The target was the RNA-binding protein Hfq from Thermotoga maritima.

Target sequence: MALAEKFNLQDRFLNHLRVNKIEVKVYLVNGFQTKGFIRSFDSYTVLLESGNQQSLIYKHAISTIIPSSYVMLMPKKQETAQEAETSENEGS

Starting minibinder sequence: SDEDEWEYRLLWKLGDVEFKTAEEVLNALLMVAKKENEKRVLRAIGNFVLYVIEEEPTEETIKKALEIIELLGKKDKKIGKKIFKRLIKILNQ

Predicted structure:
Amino acid sequence: MALAEKFNLQDRFLNHLRVNKIEVKVYLVNGFQTKGFIRSFDSYTVLLESGNQQSLIYKHAISTIIPSSYVMLMPKKQETAQEAETSENEGS
Amino acid sequence: SDEDEWEYRLLWKLGDVEFKTAEEVLNALLMVAKKENEKRVLRAIGNFVLYVIEEEPTEETIKKALEIIELLGKKDKKIGKKIFKRLIKILNQ
Repeated sequence: MALAEKFNLQDRFLNHLRVNKIEVKVYLVNGFQTKGFIRSFDSYTVLLESGNQQSLIYKHAISTIIPSSYVMLMPKKQETAQEAETSENEGS
Repeated sequence: SDEDEWEYRLLWKLGDVEFKTAEEVLNALLMVAKKENEKRVLRAIGNFVLYVIEEEPTEETIKKALEIIELLGKKDKKIGKKIFKRLIKILNQ
């Protein structure tokens, strides 16, 4: 594992919320707040789904995202299965 | 809990910066620690420092972590002391 990749915390946070379908409350810098589910995101935006509506929100407009349930930002050091299945197949 | 919220706020405050190394994360944490005096933010910084060291305990990352912990201790002695003790436990395991 490349040492640099494990500290992409914002992407890990957003992806965990998206995959696990965790409802979030999004606080905007202008004081508004909204809630919903993260459908996708990229380097600049977050796509939030609330009911049948989708909102594309620029990351610079977000002050914080509060998940409805706890999200571990960094895993505990109890995982040892890394590299167990790579078997030195380093093509990529 | 309130400490969880401060960690989420710190995470977003660090922004969408491309961190390639543990040292880059620690440098960003140091810069936030210089500007912040809210005790809950100081605790969150300490927790993130410990997370980084658990992942990458190198001479350079440990040196930077100690710098951050010293600054935390100057701002709040109890926080600095607690985080330092936890760092030592991590390094001894």

All structures and binding outcomes described here were computed, and none was measured in an experiment.

The first trial, Tyr8→Ser in the binder's first helix, was predicted to destabilize the complex. Neither the starting design nor the variant could be placed reliably on Hfq, so no particular contact explained the result. Serine keeps a hydroxyl but gives up the aromatic ring, which may have removed useful packing surface. The starting design remained the current lead.

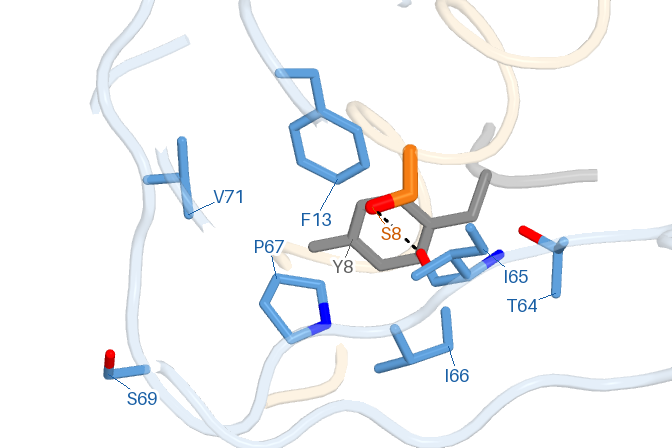
Tyr8→Ser, with the old side chain in gray, the new one in orange and target residues, including Phe13, Ile66 and Pro67, in blue. Only one of the repeated predictions is pictured each time, with dashes for its possible hydrogen bonds; the text goes by what most predictions agree on, which may be fewer bonds.

With Thr21→Tyr/Glu56→Ile, both in binder loops, the modelled interaction was essentially unchanged. The edits added an aromatic ring and exchanged a charge for a branched hydrocarbon, but the binding mode stayed uncertain. Nonpolar surface generally helps only where a partner can bury it, and nothing showed that here. Neither edit was kept.

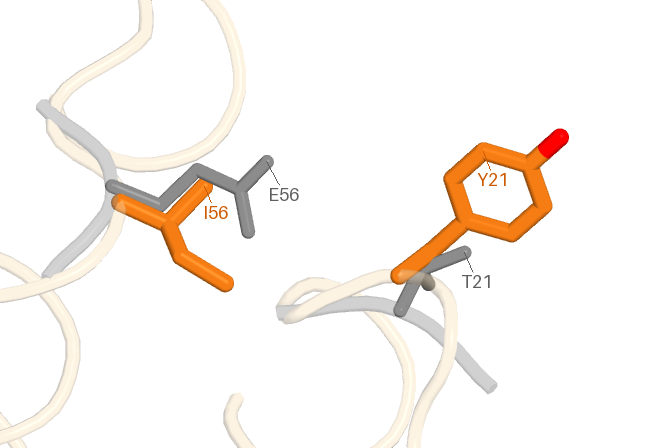
Thr21→Tyr/Glu56→Ile, with the old binder laid onto the new pose and no target residue near enough to draw.

The third trial combined Tyr8→Ser/Glu67→Lys, and the modelled interface deteriorated. The second edit reversed a charge in the binder's fourth helix. There were no dependable contacts to inspect, but both variants with Ser8 had fallen behind, which suggested the missing ring as a shared cause. The pair was dropped.

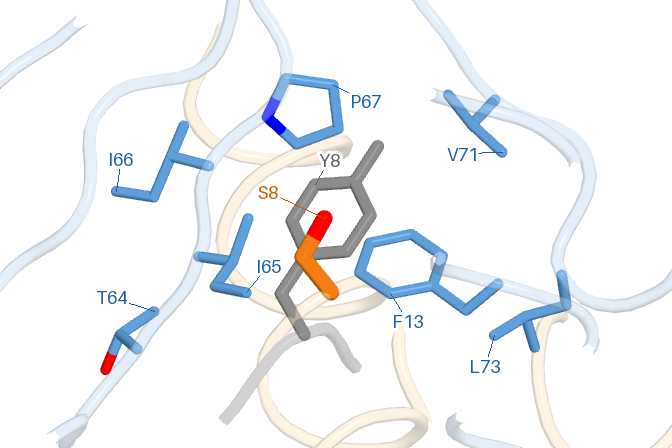
The Tyr8→Ser edit, shown with target residues including Phe13, Ile66, Val71 and Leu73.

Glu7→Ile/Leu11→Ile, in the first helix, was predicted to be tolerated, without any gain. One edit removed a negative charge, while the other kept a hydrophobic side chain and moved its branch point closer to the backbone. The binder's placement remained unresolved, and the current lead stood.

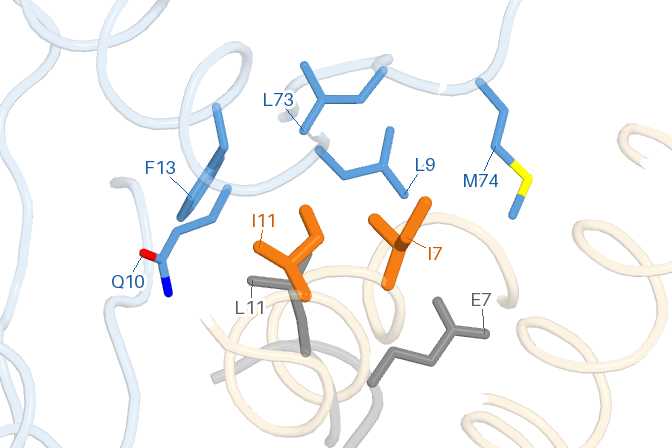
Glu7→Ile/Leu11→Ile with target Leu9, Gln10, Phe13, Leu73 and Met74.

After Trp12→Asn/Ala22→Trp, the modelled interaction got weaker. The binder lost a large indole ring from its first helix and gained one in its second, again without a trustworthy pose. Either lost packing at position 12 or crowding at position 22 could have been responsible, and both edits were discarded.

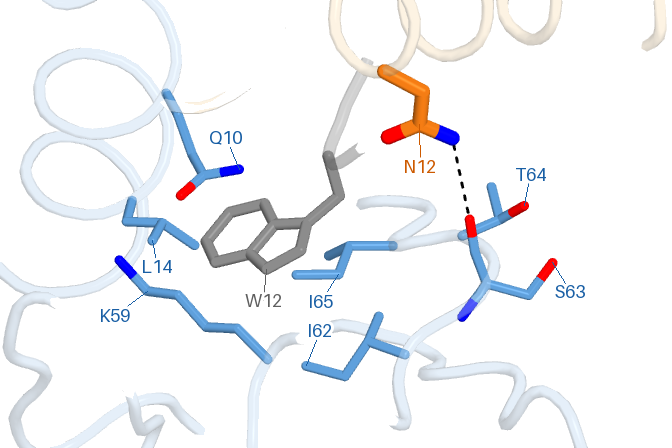
Trp12→Asn among target residues including Gln10, Leu14, Lys59 and Ile62.

The sixth trial, Glu7→Tyr/Trp12→Asn, was predicted to be damaging and was also set aside. Contacts still could not be assigned. However, the small, polar Asn12 had now fared poorly alongside two different aromatic additions, hinting that the binder needed a ring at that particular spot on its first helix.

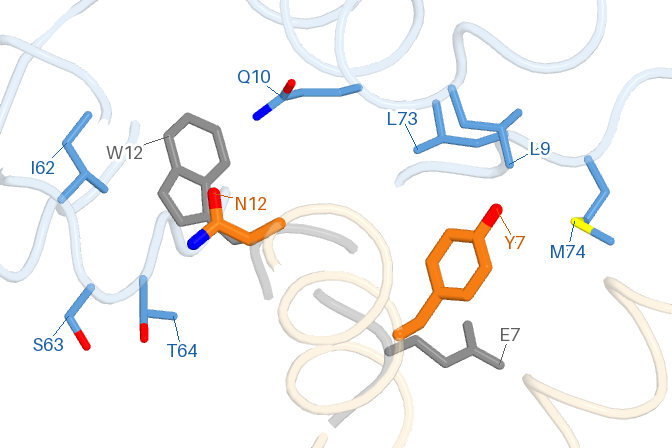
Glu7→Tyr/Trp12→Asn with target residues including Leu9, Gln10, Ile62 and Leu73.

Next came Glu24→Asp in the second helix, and the modelled interface improved. The binder now had a credible pose, although Asp24 itself made no consistent contact with Hfq, so its contacts did not explain the gain. Aspartate carries the same charge on a side chain one carbon shorter, and it may have acted indirectly through the binder's own conformation. This variant became the current lead.

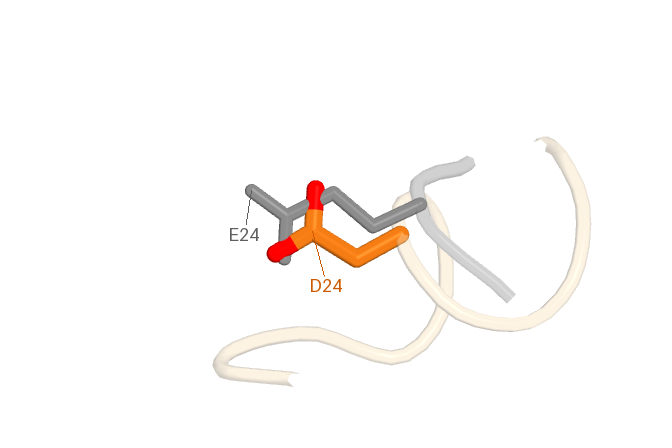
Glu24→Asp, with no target residue close enough to be shown.

Glu5→Asp/Gln93→Asn was predicted to destabilize the complex. In the current lead, Glu5 on the first helix only grazed target Ile66, and the terminal Gln93 had no persistent partner on Hfq. Shortening both nevertheless left the pose uncertain again. Such sparse contacts explained little, though aspartate's lower tendency to form helices may have mattered. The edits were not retained.

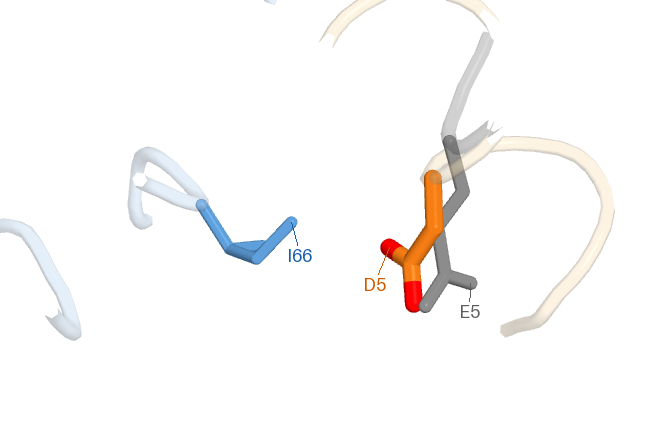
Glu5→Asp beside target Ile66.

The ninth trial, Phe19→Asn/Lys20→Glu in the loop after the first helix, was predicted to be advantageous. Beforehand, binder Phe19 had brushed target Lys6 and Phe7, and binder Lys20 had only just reached target Lys6. Afterwards, Asn19 lightly touched target Phe7 and Asn8, while Glu20 formed a backbone-to-backbone hydrogen bond with target Phe7. Binder Tyr51 also gained packing against that phenylalanine.

Replacing a positive charge near a target lysine plausibly eased the loop's approach, although the two edits were not tested separately. Both joined Asp24 in the current lead.

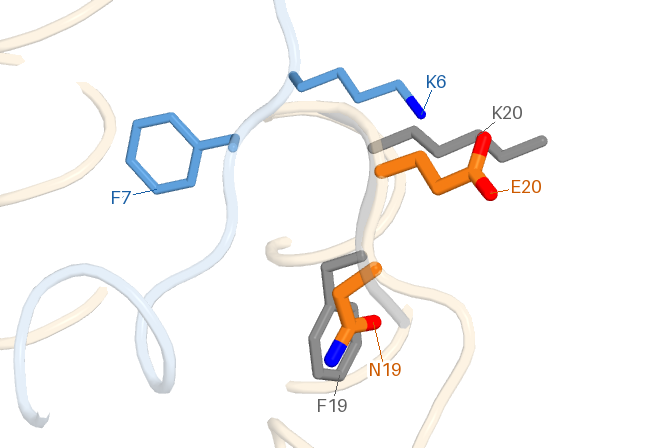
Phe19→Asn/Lys20→Glu with target Lys6 and Phe7.

With Trp12→Leu/Gly15→Glu, the modelled interface deteriorated sharply. Binder Trp12 had nestled against target Gln10, Leu14, Lys59 and the stretch from Ile62 to Ile65, and had hydrogen-bonded to the Ile62 backbone. Gly15, in the binder's adjoining loop, had made glancing contact with target Gln10. The variant had no reliable pose and was rejected.

Leucine is hydrophobic, but it lacks both the breadth of the indole and its hydrogen-bond donor, so losing tryptophan was a likely cause, in line with the Asn12 variants. Replacing a flexible glycine with a larger, charged residue could also have contributed.

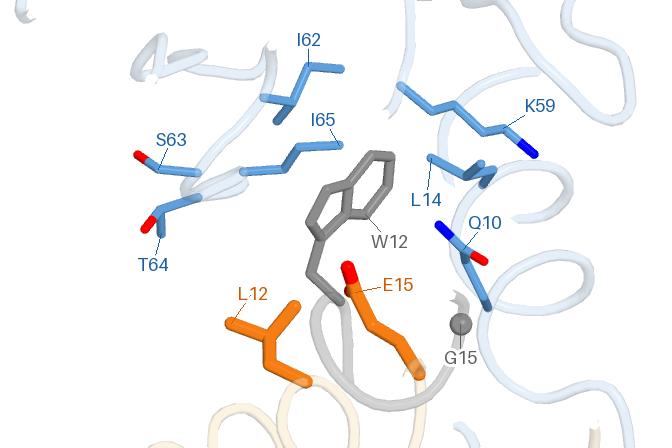
Trp12→Leu/Gly15→Glu with target Gln10, Leu14, Lys59 and Ile62 through Ile65.

Glu5→Tyr/Arg9→Gln made the modelled interaction weaker. On the binder's first helix, Glu5 had skimmed target Ile66 and Arg9 had rested against target Thr64, both strand residues of Hfq. After the edits, the binder's position was no longer well defined. Tyrosine may have been too bulky there, or glutamine a poor substitute against the threonine, but the trial could not distinguish these possibilities. The current lead was unchanged.

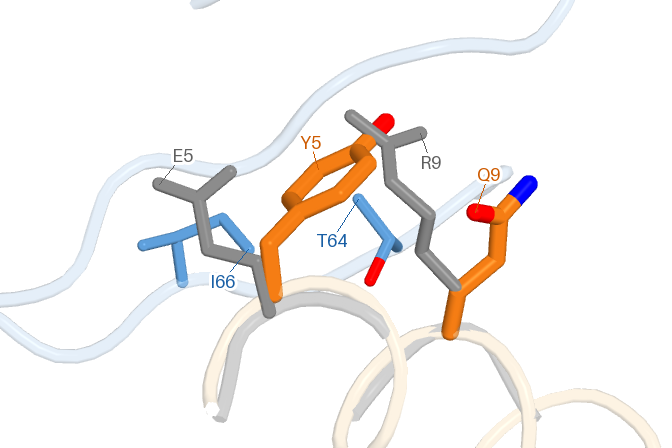
Glu5→Tyr/Arg9→Gln with target Thr64 and Ile66.

The twelfth trial, Arg9→Val/Val52→Ile, left the modelled interaction about as strong as before. Val9 lay against target Thr64 as arginine had, suggesting that this contact did not require a positive charge. In the third helix, Ile52 preserved valine's packing with target Phe7.

Elsewhere, binder Tyr8, Trp12 and Asn19 gained hydrogen bonds to target Thr64, Lys59 and Phe7, respectively. Meanwhile, binder Tyr51 lost its packing with target Leu9 and its hydrogen bond to target Arg12, and binder Glu55 parted from target Phe7. Gains and losses apparently balanced, and the edits were not carried forward.

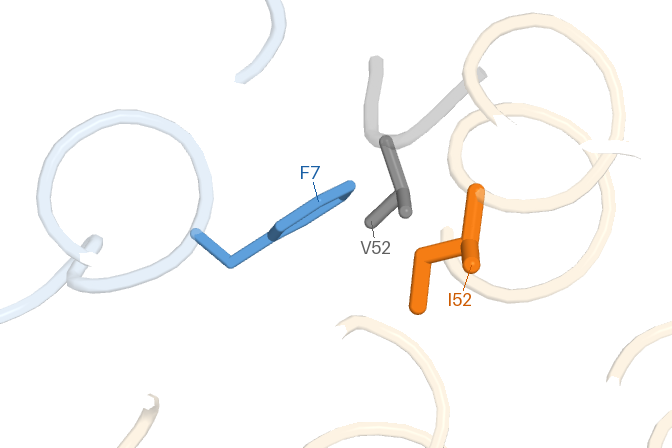
Val52→Ile next to target Phe7.

The single loop edit Glu20→Tyr was predicted to be damaging. Tyr20 kept the main-chain hydrogen bond to target Phe7, added another to target Lys6 and packed against that lysine. Binder Thr21 and Leu50 picked up contacts with target Ala4 and Met74, respectively. Binder Trp12 gained a backbone hydrogen bond to target Gln10 but lost its packing against target Ser63 and Thr64, and binder Asp4 separated from target Tyr70.

Added contacts thus did not guarantee a better prediction. Disturbing the tryptophan, or removing a negative charge near target Lys6, may have outweighed them. Glu20 stayed.

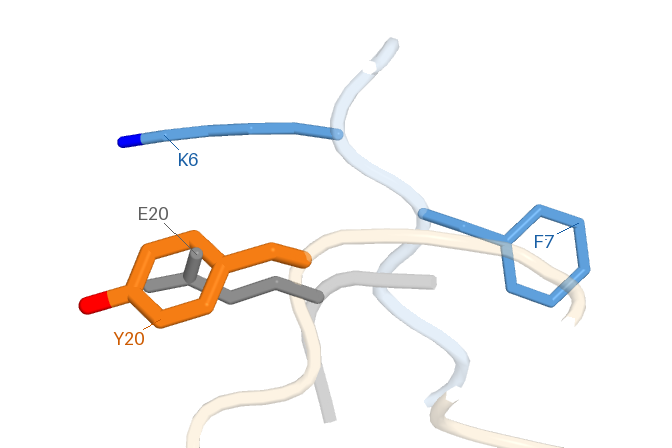
Glu20→Tyr with target Lys6 and Phe7.

Asn19→Phe/Glu38→Asp was predicted to stabilize the complex greatly. Where Asn19 had only brushed target Phe7 and Asn8, Phe19 packed against target Phe7 and Leu9 and made a main-chain hydrogen bond with Phe7. Position 38, in another binder loop, had no lasting target contact before or after. The pose shifted: binder Arg9 gained a backbone hydrogen bond to target Thr64, and binder Asp16 hydrogen-bonded to target Asn8 while approaching the like-charged target Asp11. Binder Asp4 left target Tyr70, and binder Ala22 and Tyr51 left target Phe7.

Hydrophobic packing by Phe19 was an attractive explanation, but the same residue had made only marginal contact when Lys20 and Glu38 were present. Its value may therefore have depended on Glu20, on an indirect effect of Asp38, or on both. The two edits were kept.

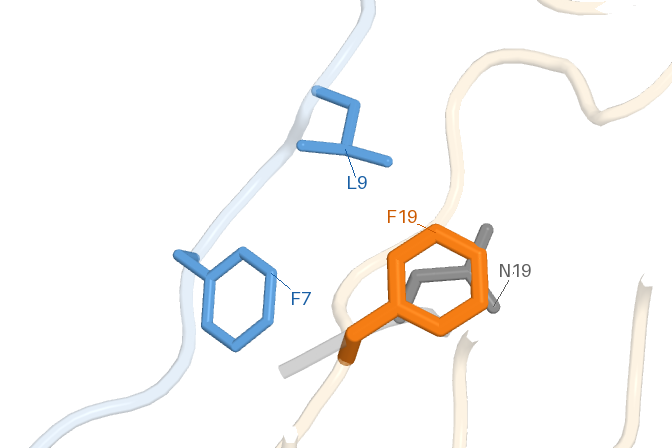
Asn19→Phe with target Phe7 and Leu9, the old binder laid onto the new pose.

That variant was the best overall, with a confidently modelled interface and a far better predicted interaction than the starting design. Because Phe19 had been restored, its net edits were Lys20→Glu/Glu24→Asp/Glu38→Asp.

Final sequence: SDEDEWEYRLLWKLGDVEFETAEDVLNALLMVAKKENDKRVLRAIGNFVLYVIEEEPTEETIKKALEIIELLGKKDKKIGKKIFKRLIKILNQ

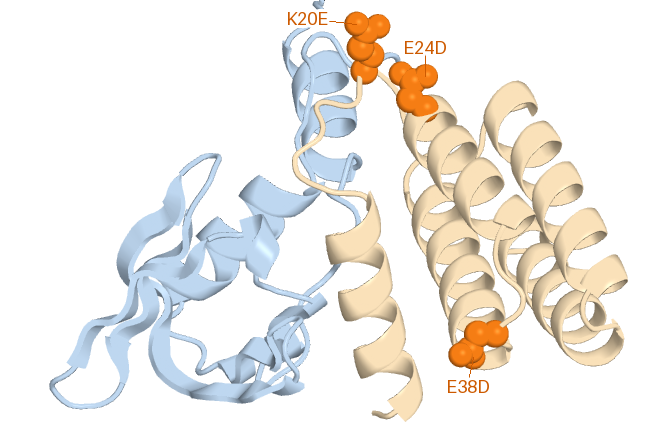
The whole final complex, with the target in pale blue, the binder in pale orange and side chains that differ from the start as orange spheres.

Against Hfq, the predictions favored a first helix presenting large aromatic and hydrophobic side chains. Binder Trp12 covered the site around target Gln10, Leu14 and Ile62 and hydrogen-bonded to the Ile62 backbone. Binder Tyr8 packed against target Phe13, Ile66, Pro67 and Leu73 and hydrogen-bonded to the backbone of target Val71, while binder Leu11 met target Leu9, Phe13 and Leu73. Binder position 9 appeared more permissive, reaching target Thr64 with either arginine or valine.

In the following loop, they favored an aromatic Phe19 against target Phe7 and Leu9, together with an acidic Glu20, which formed a salt bridge with target Lys6 in the final model. Binder Val25, Phe48, Tyr51 and Val52 extended the nonpolar surface across target Phe7, Leu9, Leu73 and Met74, and aspartate was preferred at binder position 24, outside the contact surface. The predictions disfavored variants that shrank binder Tyr8 or Trp12, replaced Glu5 or put tyrosine at position 20, although only the Ser8 and Tyr20 edits were tested alone.